The starting design was a nanobody modelled against a bacterial GIY-YIG domain-containing protein, with its CDR3 lying along a target β-strand.

Target sequence: MAAKSKPAGKKDKSAPWMLYLLRCTDLSLYTGITNNLARRFQMHQNGKASRYTRTRRPVELCYSEICGSRAQALVRECAVKAYSREKKEKLILAPQHRPASPATARTPSF

Starting nanobody: DVQLQASGGGSVQAGGSLRLSCVASQNVSSFLRVGWYRQVPGSQRERVALIQGDRIDYAGSVEGRFTISRDNAKNSIYLQMNNLKPEDSAVYYCRAIVDGSYWGQGTQVTVSS

Predicted structure:
Amino acid sequence: MAAKSKPAGKKDKSAPWMLYLLRCTDLSLYTGITNNLARRFQMHQNGKASRYTRTRRPVELCYSEICGSRAQALVRECAVKAYSREKKEKLILAPQHRPASPATARTPSF
Amino acid sequence: DVQLQASGGGSVQAGGSLRLSCVASQNVSSFLRVGWYRQVPGSQRERVALIQGDRIDYAGSVEGRFTISRDNAKNSIYLQMNNLKPEDSAVYYCRAIVDGSYWGQGTQVTVSS
Repeated sequence: MAAKSKPAGKKDKSAPWMLYLLRCTDLSLYTGITNNLARRFQMHQNGKASRYTRTRRPVELCYSEICGSRAQALVRECAVKAYSREKKEKLILAPQHRPASPATARTPSF
Repeated sequence: DVQLQASGGGSVQAGGSLRLSCVASQNVSSFLRVGWYRQVPGSQRERVALIQGDRIDYAGSVEGRFTISRDNAKNSIYLQMNNLKPEDSAVYYCRAIVDGSYWGQGTQVTVSS
């Protein structure tokens, strides 16, 4: 219900959910999920997204990956939040995030 | 999907210059972050230069020698590399963040002493 940012009252194919990492001005890393990365990133920069990043602006968008459904993104968020700092830094620099077919990774949402 | 094609690498003597180019296959107006990374065999990729909105950030080892730029009309990102050193030898990759993260195929830069 509340976690989907698409209009919740209509059963449609929503944009894929993404996991992203922000590097904050104190060099800490923030983990989040969204189905509209551009909007959410702008909210962070404007201080309207979270208390954590509001006081640590400006932020850098250093990583994103497509997760699929909101449920898949929530699972991924939980896993990545548990990563050590070193593991998050390795994730940021990983050469490829998905070798599988791009069509499979990007579910049609028409 | 975004496809990125990097080019402009080559061999050069220390002190020389190269200009790398990265052409996106699609509209770059939605790109949230673009930049260049480099990698030597056996190491992880390291950040070289990034553009995010109006901000540009350089790795300390290249600051003052490298310049990143973007031409949105040509869907291209450039890296001008001056005063090259043998330590700059690597495969250089362009990267874009849009809805996911996308890498180019890389272009080899080799600097001989």

Residues are numbered sequentially along each chain, not by an antibody scheme. In CDR3, I97 rested on target L61, C62 and Y63, while G100 and S101 hydrogen-bonded to target S64. Binder R33 and R47 formed salt bridges with target E60, and L32 and Q52 reached a target helix spanning L37 to F41. Binder R95 and W103 held the target backbone at I92 and A94.

All structures and outcomes here came from comparing computer predictions, not from measurements. Each mutant was built on the current lead, initially this design.

## Mutant 1: V98R/Y102L

These CDR3 residues sat at the edge of the interface, V98 grazing target L37 and Y102 grazing target I66. Computed binding went down sharply, and the mutant could not be placed reliably. Such light contacts do not explain so large a loss.

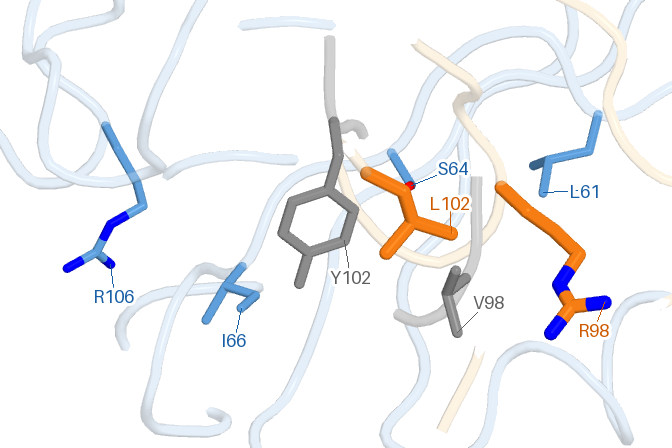
V98R/Y102L is shown near target L61, S64 and I66, with old side chains gray, new ones orange and target residues blue. Here and below, any dashes link polar atoms that lie close in one sampled model; the description keeps to bonds found in a majority of the models.

## Mutant 2: R33P/Q52Y

R33 in CDR1 paired with target E60, Q52 in CDR2 lay against target F41 and E60, and both hydrogen-bonded to the target's L61 backbone. The mutant underperformed in silico, with an uncertain binding position. Proline cannot form a salt bridge, and tyrosine may have been too bulky to replace glutamine.

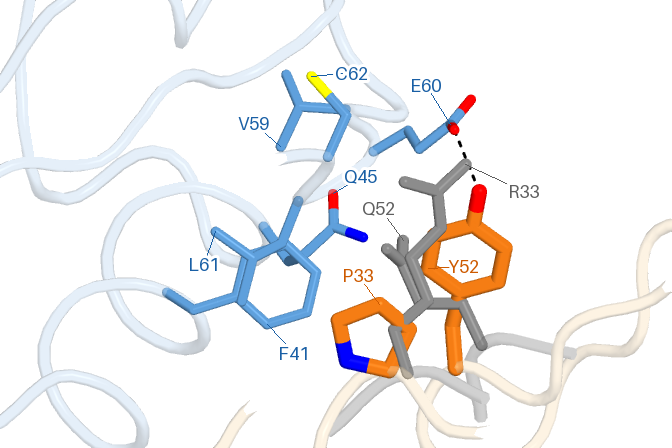
R33P/Q52Y is shown with target F41, E60 and L61.

## Mutant 3: V98Y/S101T

In CDR3, V98 brushed target L37, while S101 hydrogen-bonded to the backbone of target S64. Predicted affinity rose greatly, and this became the current lead. Y98 still only brushed L37 and T101 kept the bonds, so these contacts hardly explain the gain. Threonine favors extended backbones and may have steadied the strand pairing, though neither mutation was tested alone.

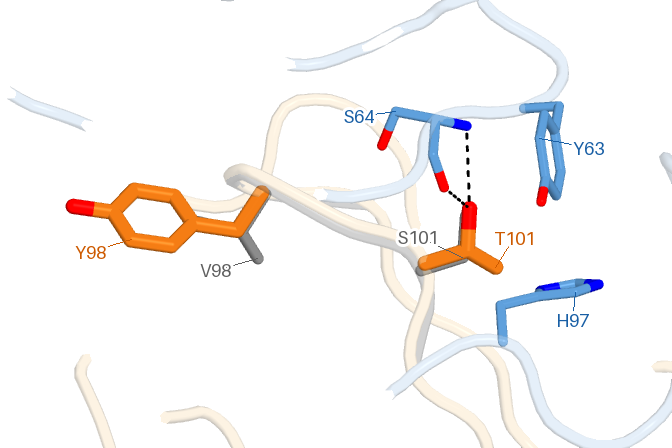
V98Y/S101T is shown with target Y63 and S64.

## Mutant 4: I97G/Y98W

I97 covered target L61, C62 and Y63, and its CDR3 neighbor Y98 skimmed target L37. The pair was predicted to be severely damaging, and no dependable complex emerged. Glycine has no side chain, so it probably left a hydrophobic gap and loosened the loop, while tryptophan's share was unclear.

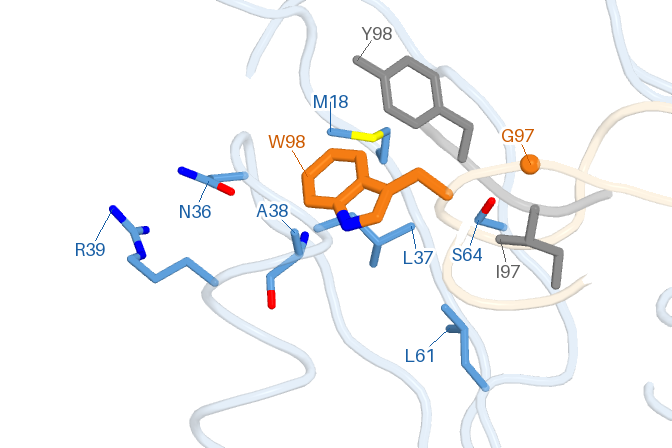
I97G/Y98W, overlaid on the lead's pose, is shown with target L37, L61 and S64.

## Mutant 5: L32F/I97P

L32 in CDR1 nestled against target L37, A38 and L61, and I97 lay on the target strand. This mutant was predicted to bind far more weakly, and its placement was unresolved. Phenylalanine may have fitted the leucine site poorly, or proline may have distorted CDR3.

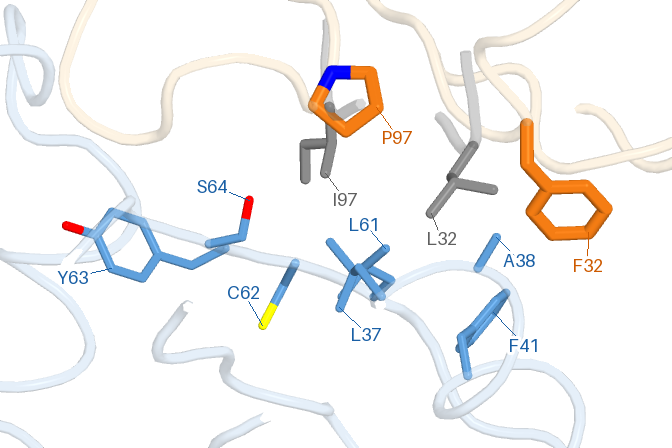
L32F/I97P, overlaid on the lead's pose, is shown with target L37, A38 and L61 to Y63.

## Mutant 6: R95N/G100P

In the lead's CDR3, R95 hydrogen-bonded to the backbones of target C62 and I92, and G100 used its own backbone to bond to target S64. Predicted affinity fell steeply, leaving no trustworthy pose. Asparagine lacks arginine's reach, and proline lacks glycine's flexibility and amide hydrogen, so either could have broken these bonds.

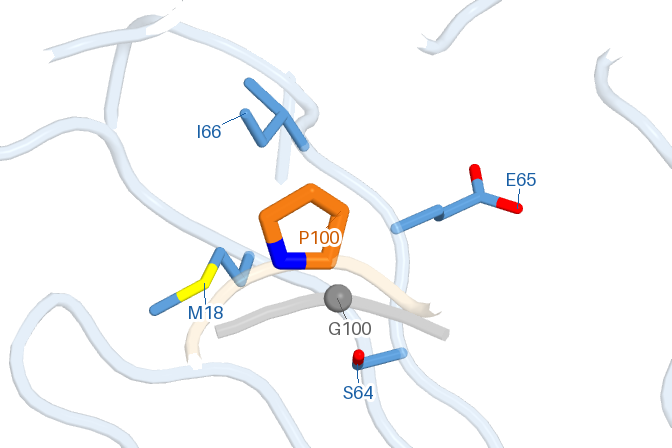
G100P is shown with target M18, S64 and I66.

## Mutant 7: R95W/T101L

Both CDR3 residues gripped the target backbone, R95 at C62 and I92, and T101 at S64. The mutant badly underperformed in silico and did not dock convincingly. Tryptophan cannot reproduce arginine's spread of hydrogen-bond donors, and leucine has no hydroxyl, so polar anchoring was probably lost.

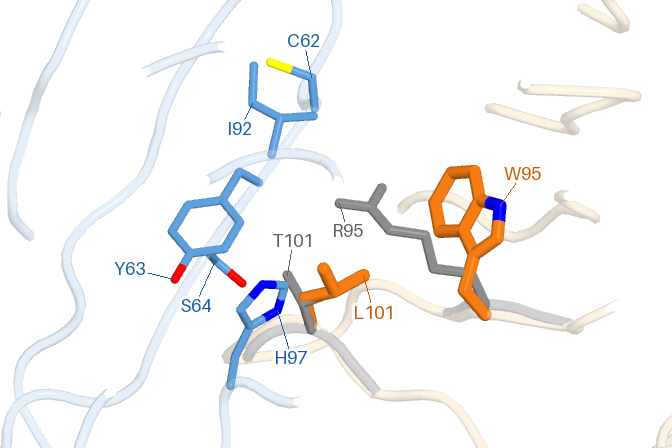
R95W/T101L, overlaid on the lead's pose, is shown with target C62, S64 and I92.

## Mutant 8: R33L/L50R/D54G

R33 held target E60 and L61. In CDR2, L50 only grazed target E60, and D54 had no stable contact. The combination was predicted to be advantageous and became the current lead.

R50 now lay against target E60 and took over the salt bridge, while L33 just brushed target L61. The arginine had effectively moved between loops, perhaps gaining a better approach to the acid. This came despite the loss of hydrogen bonds from position 33 and from binder Q52 to the target backbone at L61 and V59, respectively. D54G made no steady contact, and its contribution was unknown.

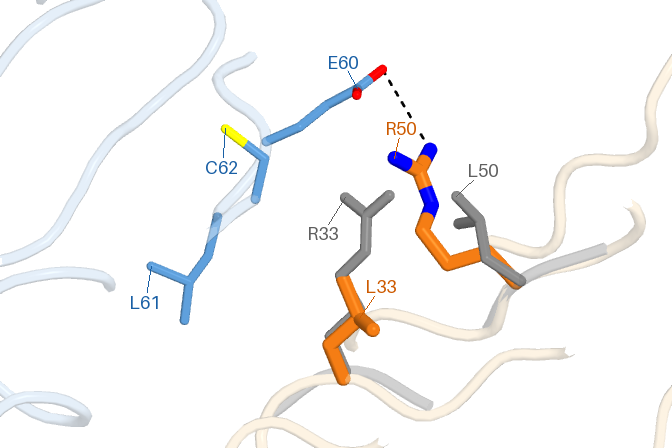
R33L/L50R is shown with target E60, L61 and C62.

## Mutant 9: Q52Y/T101A

Q52 touched target F41, E60 and L61, bonding to the L61 backbone, while T101 leaned on target Y63 and paired with target S64. Computed binding dropped heavily, and the pose became uncertain. Alanine lacks threonine's hydroxyl and branching, and tyrosine may again have crowded the glutamine site.

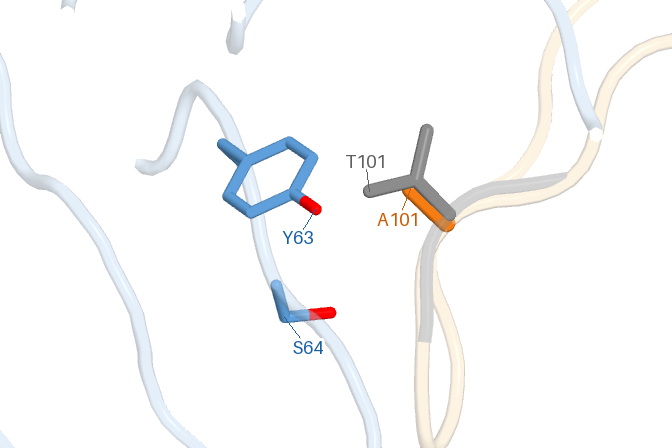
T101A, overlaid on the lead's pose, is shown with target Y63 and S64.

## Mutant 10: F31I/R50L

F31 in CDR1 had no lasting target contact, whereas R50 formed the salt bridge with target E60. The mutant was predicted to bind much more weakly. I31 also stayed off the target, and L50 merely grazed E60. With leucine at both 33 and 50, neither position could balance that negative charge, which was the likeliest cause.

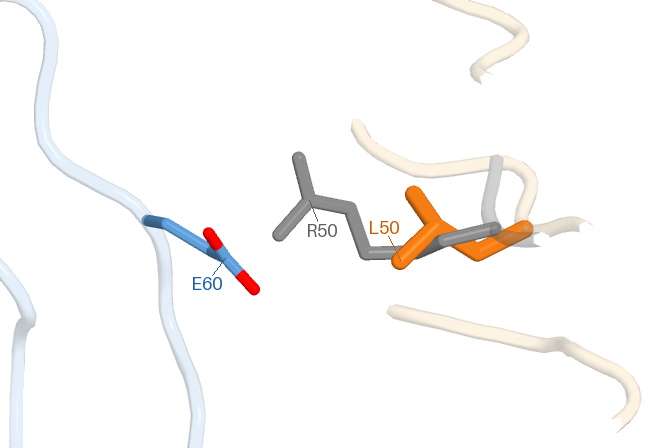
R50L is shown with target E60.

## Mutant 11: L32Y/D99P

L32 sat against target L37, A38 and L61, and D99 in CDR3 rested on target I66. Predicted affinity fell a long way. Y32 kept the same partners, but P99 touched target M18 instead of I66. Proline may have bent CDR3 beside its strand pairing, although a poor tyrosine fit was also possible.

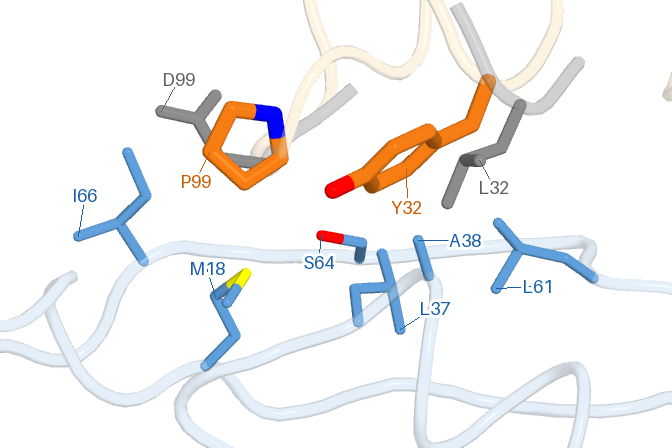
L32Y/D99P is shown with target M18, L37, A38, L61 and I66.

## Mutant 12: L33I/R95Y/D99V

L33 lightly touched target L61, R95 bonded to target C62 and I92, and D99 lay on target I66. Together, the mutations were predicted to be highly damaging.

I33 settled against target L61, and V99 contacted target M18 and I66 and made a backbone hydrogen bond to target S64. However, Y95 held nothing steadily, the nanobody shifted, and binder W103 left target L93. The added contacts apparently could not replace the arginine anchor.

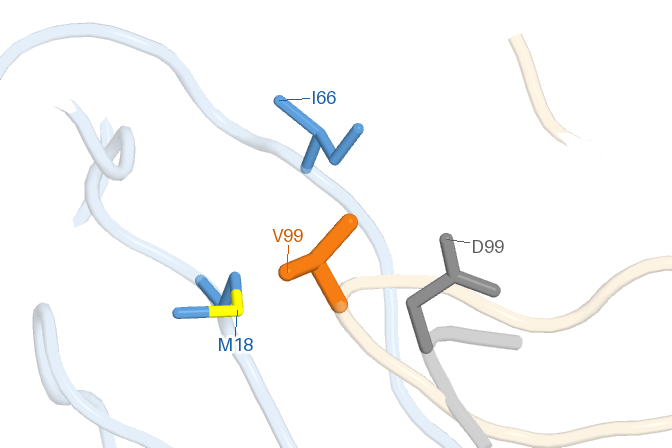
D99V is shown with target M18 and I66.

## Mutant 13: L33V/R95L

L33 skimmed target L61, while R95 linked the target's C62 and I92 backbones. Computed binding went down markedly. V33 rested on L61, and binder R50 and Q52 gained bonds to the target backbone at L61 and V59. But L95 had no stable partner, binder I97 lost target Y63, and binder W103 lost target L93. This suggested that R95 also helped seat the surrounding hydrophobic contacts.

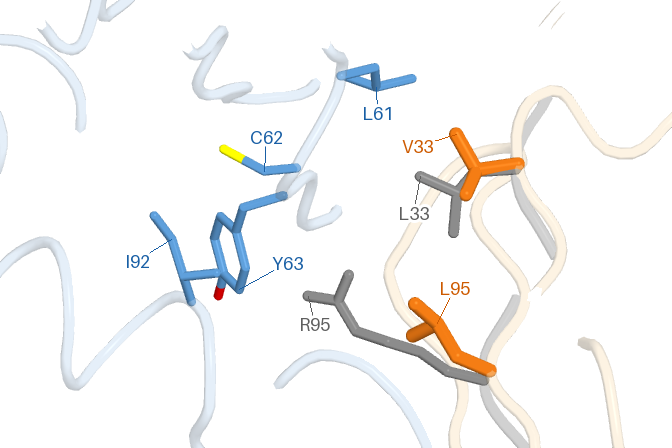
L33V/R95L is shown with target L61, C62, Y63 and I92.

## Mutant 14: Y98V/T101S

These mutations restored the starting residues where Y98 grazed target L37 and T101 contacted target Y63 and S64. The mutant underperformed the current lead in silico. V98 still grazed L37 and S101 kept the bonds to S64, but the Y63 contact disappeared. Threonine's extra methyl group may therefore have mattered, though a role for Y98 remained possible.

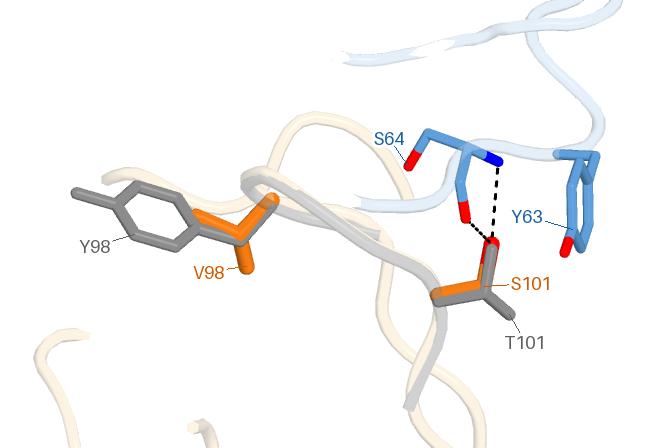
Y98V/T101S is shown with target Y63 and S64.

## Mutant 15: L32W/Q52H/Y102L

L32 and Q52 together covered target L37, A38, F41, E60 and L61, while Y102 brushed target I66 and Q96. Predicted affinity plunged, and no reliable arrangement was found. Rigid rings at 32 and 52 may have fitted poorly between the target's helix and strand, but Y102L could also have contributed.

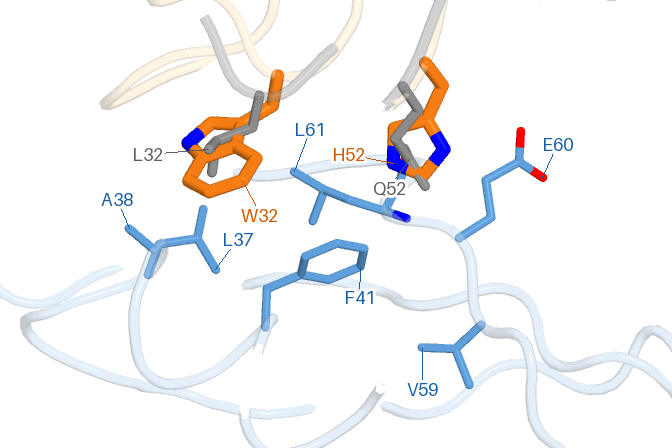
L32W/Q52H is shown with target L37, A38, F41, E60 and L61.

## Mutant 16: V34I/I56T

Neither V34 in CDR1 nor I56 in CDR2 touched the target consistently. The mutant was predicted to bind more tightly and became the current lead. The new residues also stayed off the target, so contacts do not explain the gain. They may have adjusted the nanobody's own packing or loop shapes.

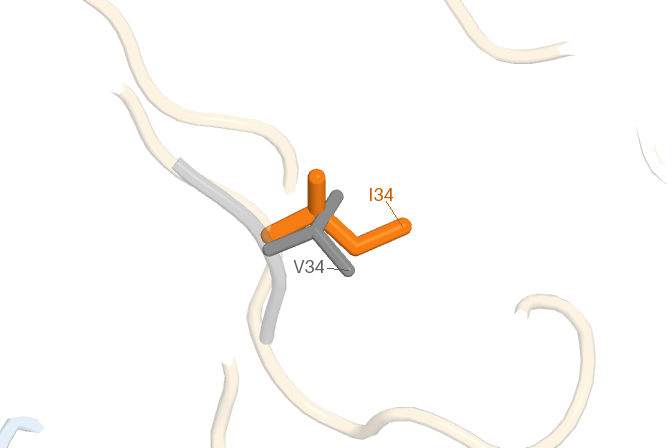
V34I is shown, with no target residue close enough to draw.

## Mutant 17: L32R/R95L

L32 occupied the hydrophobic patch of target L37, A38 and L61, and R95 bonded to target C62 and I92. The mutant fell far behind in silico, with no credible placement. Each mutation plausibly mismatched its site, putting charge on a nonpolar surface and a nonpolar side chain beside backbone carbonyls.

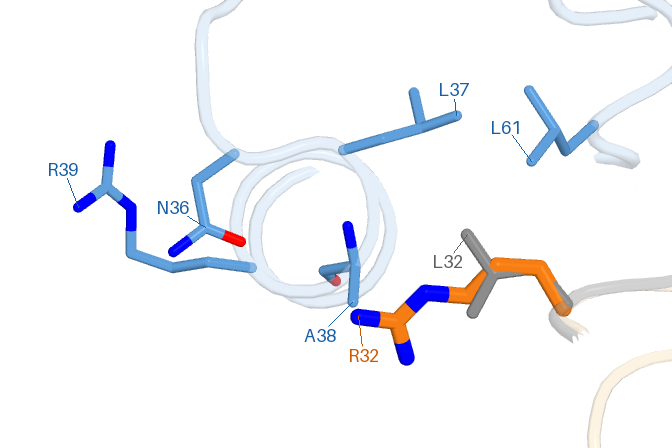
L32R, overlaid on the lead's pose, is shown with target L37, A38 and L61.

## Mutant 18: R95E/I97M

R95 anchored CDR3 to target C62 and I92, next to I97 on target L61 to Y63. Computed binding went down drastically. E95 found no steady partner, and M97 contacted target L37, Y63 and S64 in a shifted pose. Binder T101 gained a bond to target S64, but G100 lost its own, and binder Y37 left target L93. Glutamate cannot donate hydrogen bonds to carbonyls, which may have let the nanobody slide.

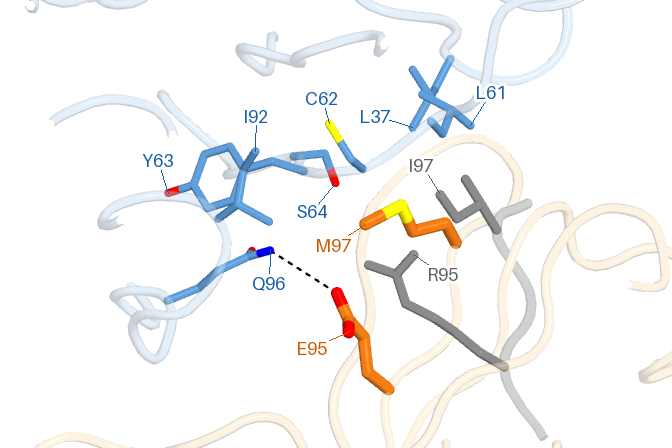
R95E/I97M is shown with target L37, L61 to S64 and I92.

## Mutant 19: R50V/R95T

R50 paired with target E60, and R95 held the target backbone at C62 and I92. Replacing both was predicted to be very damaging, and the complex could not be modelled with confidence. The short replacements probably reached neither polar site.

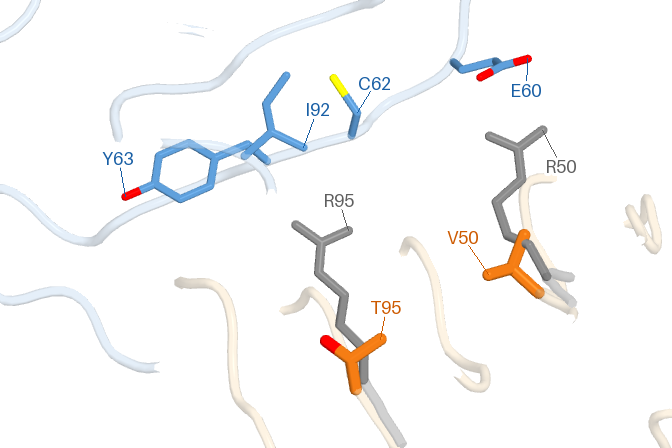
R50V/R95T, overlaid on the lead's pose, is shown with target E60, C62 and I92.

## What this target wants

Mutant 16 was the best design overall, carrying R33L/V34I/L50R/D54G/I56T/V98Y/S101T. Its interface was modelled with confidence, and its predicted binding was far stronger than the starting design's.

Final nanobody: DVQLQASGGGSVQAGGSLRLSCVASQNVSSFLLIGWYRQVPGSQRERVARIQGGRTDYAGSVEGRFTISRDNAKNSIYLQMNNLKPEDSAVYYCRAIYDGTYWGQGTQVTVSS

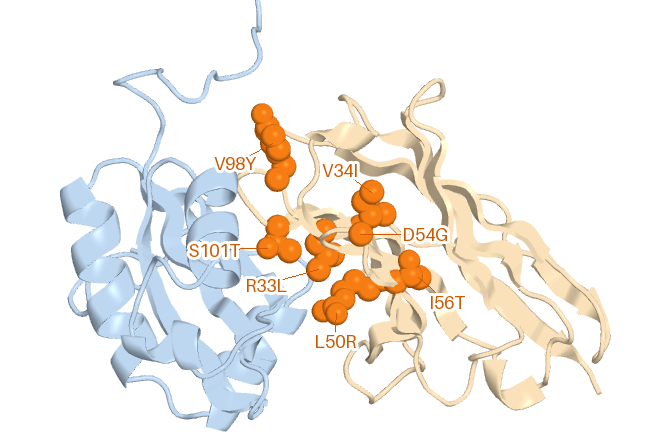
The final complex is shown with the target pale blue, the binder pale orange and side chains that differ from the start as orange spheres.

The predictions favored a binder that gripped the target strand from E60 to S64. That meant arginine at 50 for target E60, glutamine at 52 for the target's L61 backbone, and arginine at 95 for its C62 and I92 backbones. G100 and T101 bonded to target S64, with threonine also reaching target Y63.

Around these polar anchors, the predictions favored medium-sized aliphatic side chains, L32 against target L37, A38 and L61, and I97 against target L61 to Y63. D99 rested on target I66, and framework Y37, R45 and W103 covered target L93 to P95. Y98, L33, I34, G54 and T56 came with predicted gains despite little or no contact.

The predictions disfavored replacing R95, removing R50 with no arginine at 33, putting rings at 32 or 52, and introducing proline into CDR3. Because mutations always came in groups, these were recurring patterns rather than isolated effects.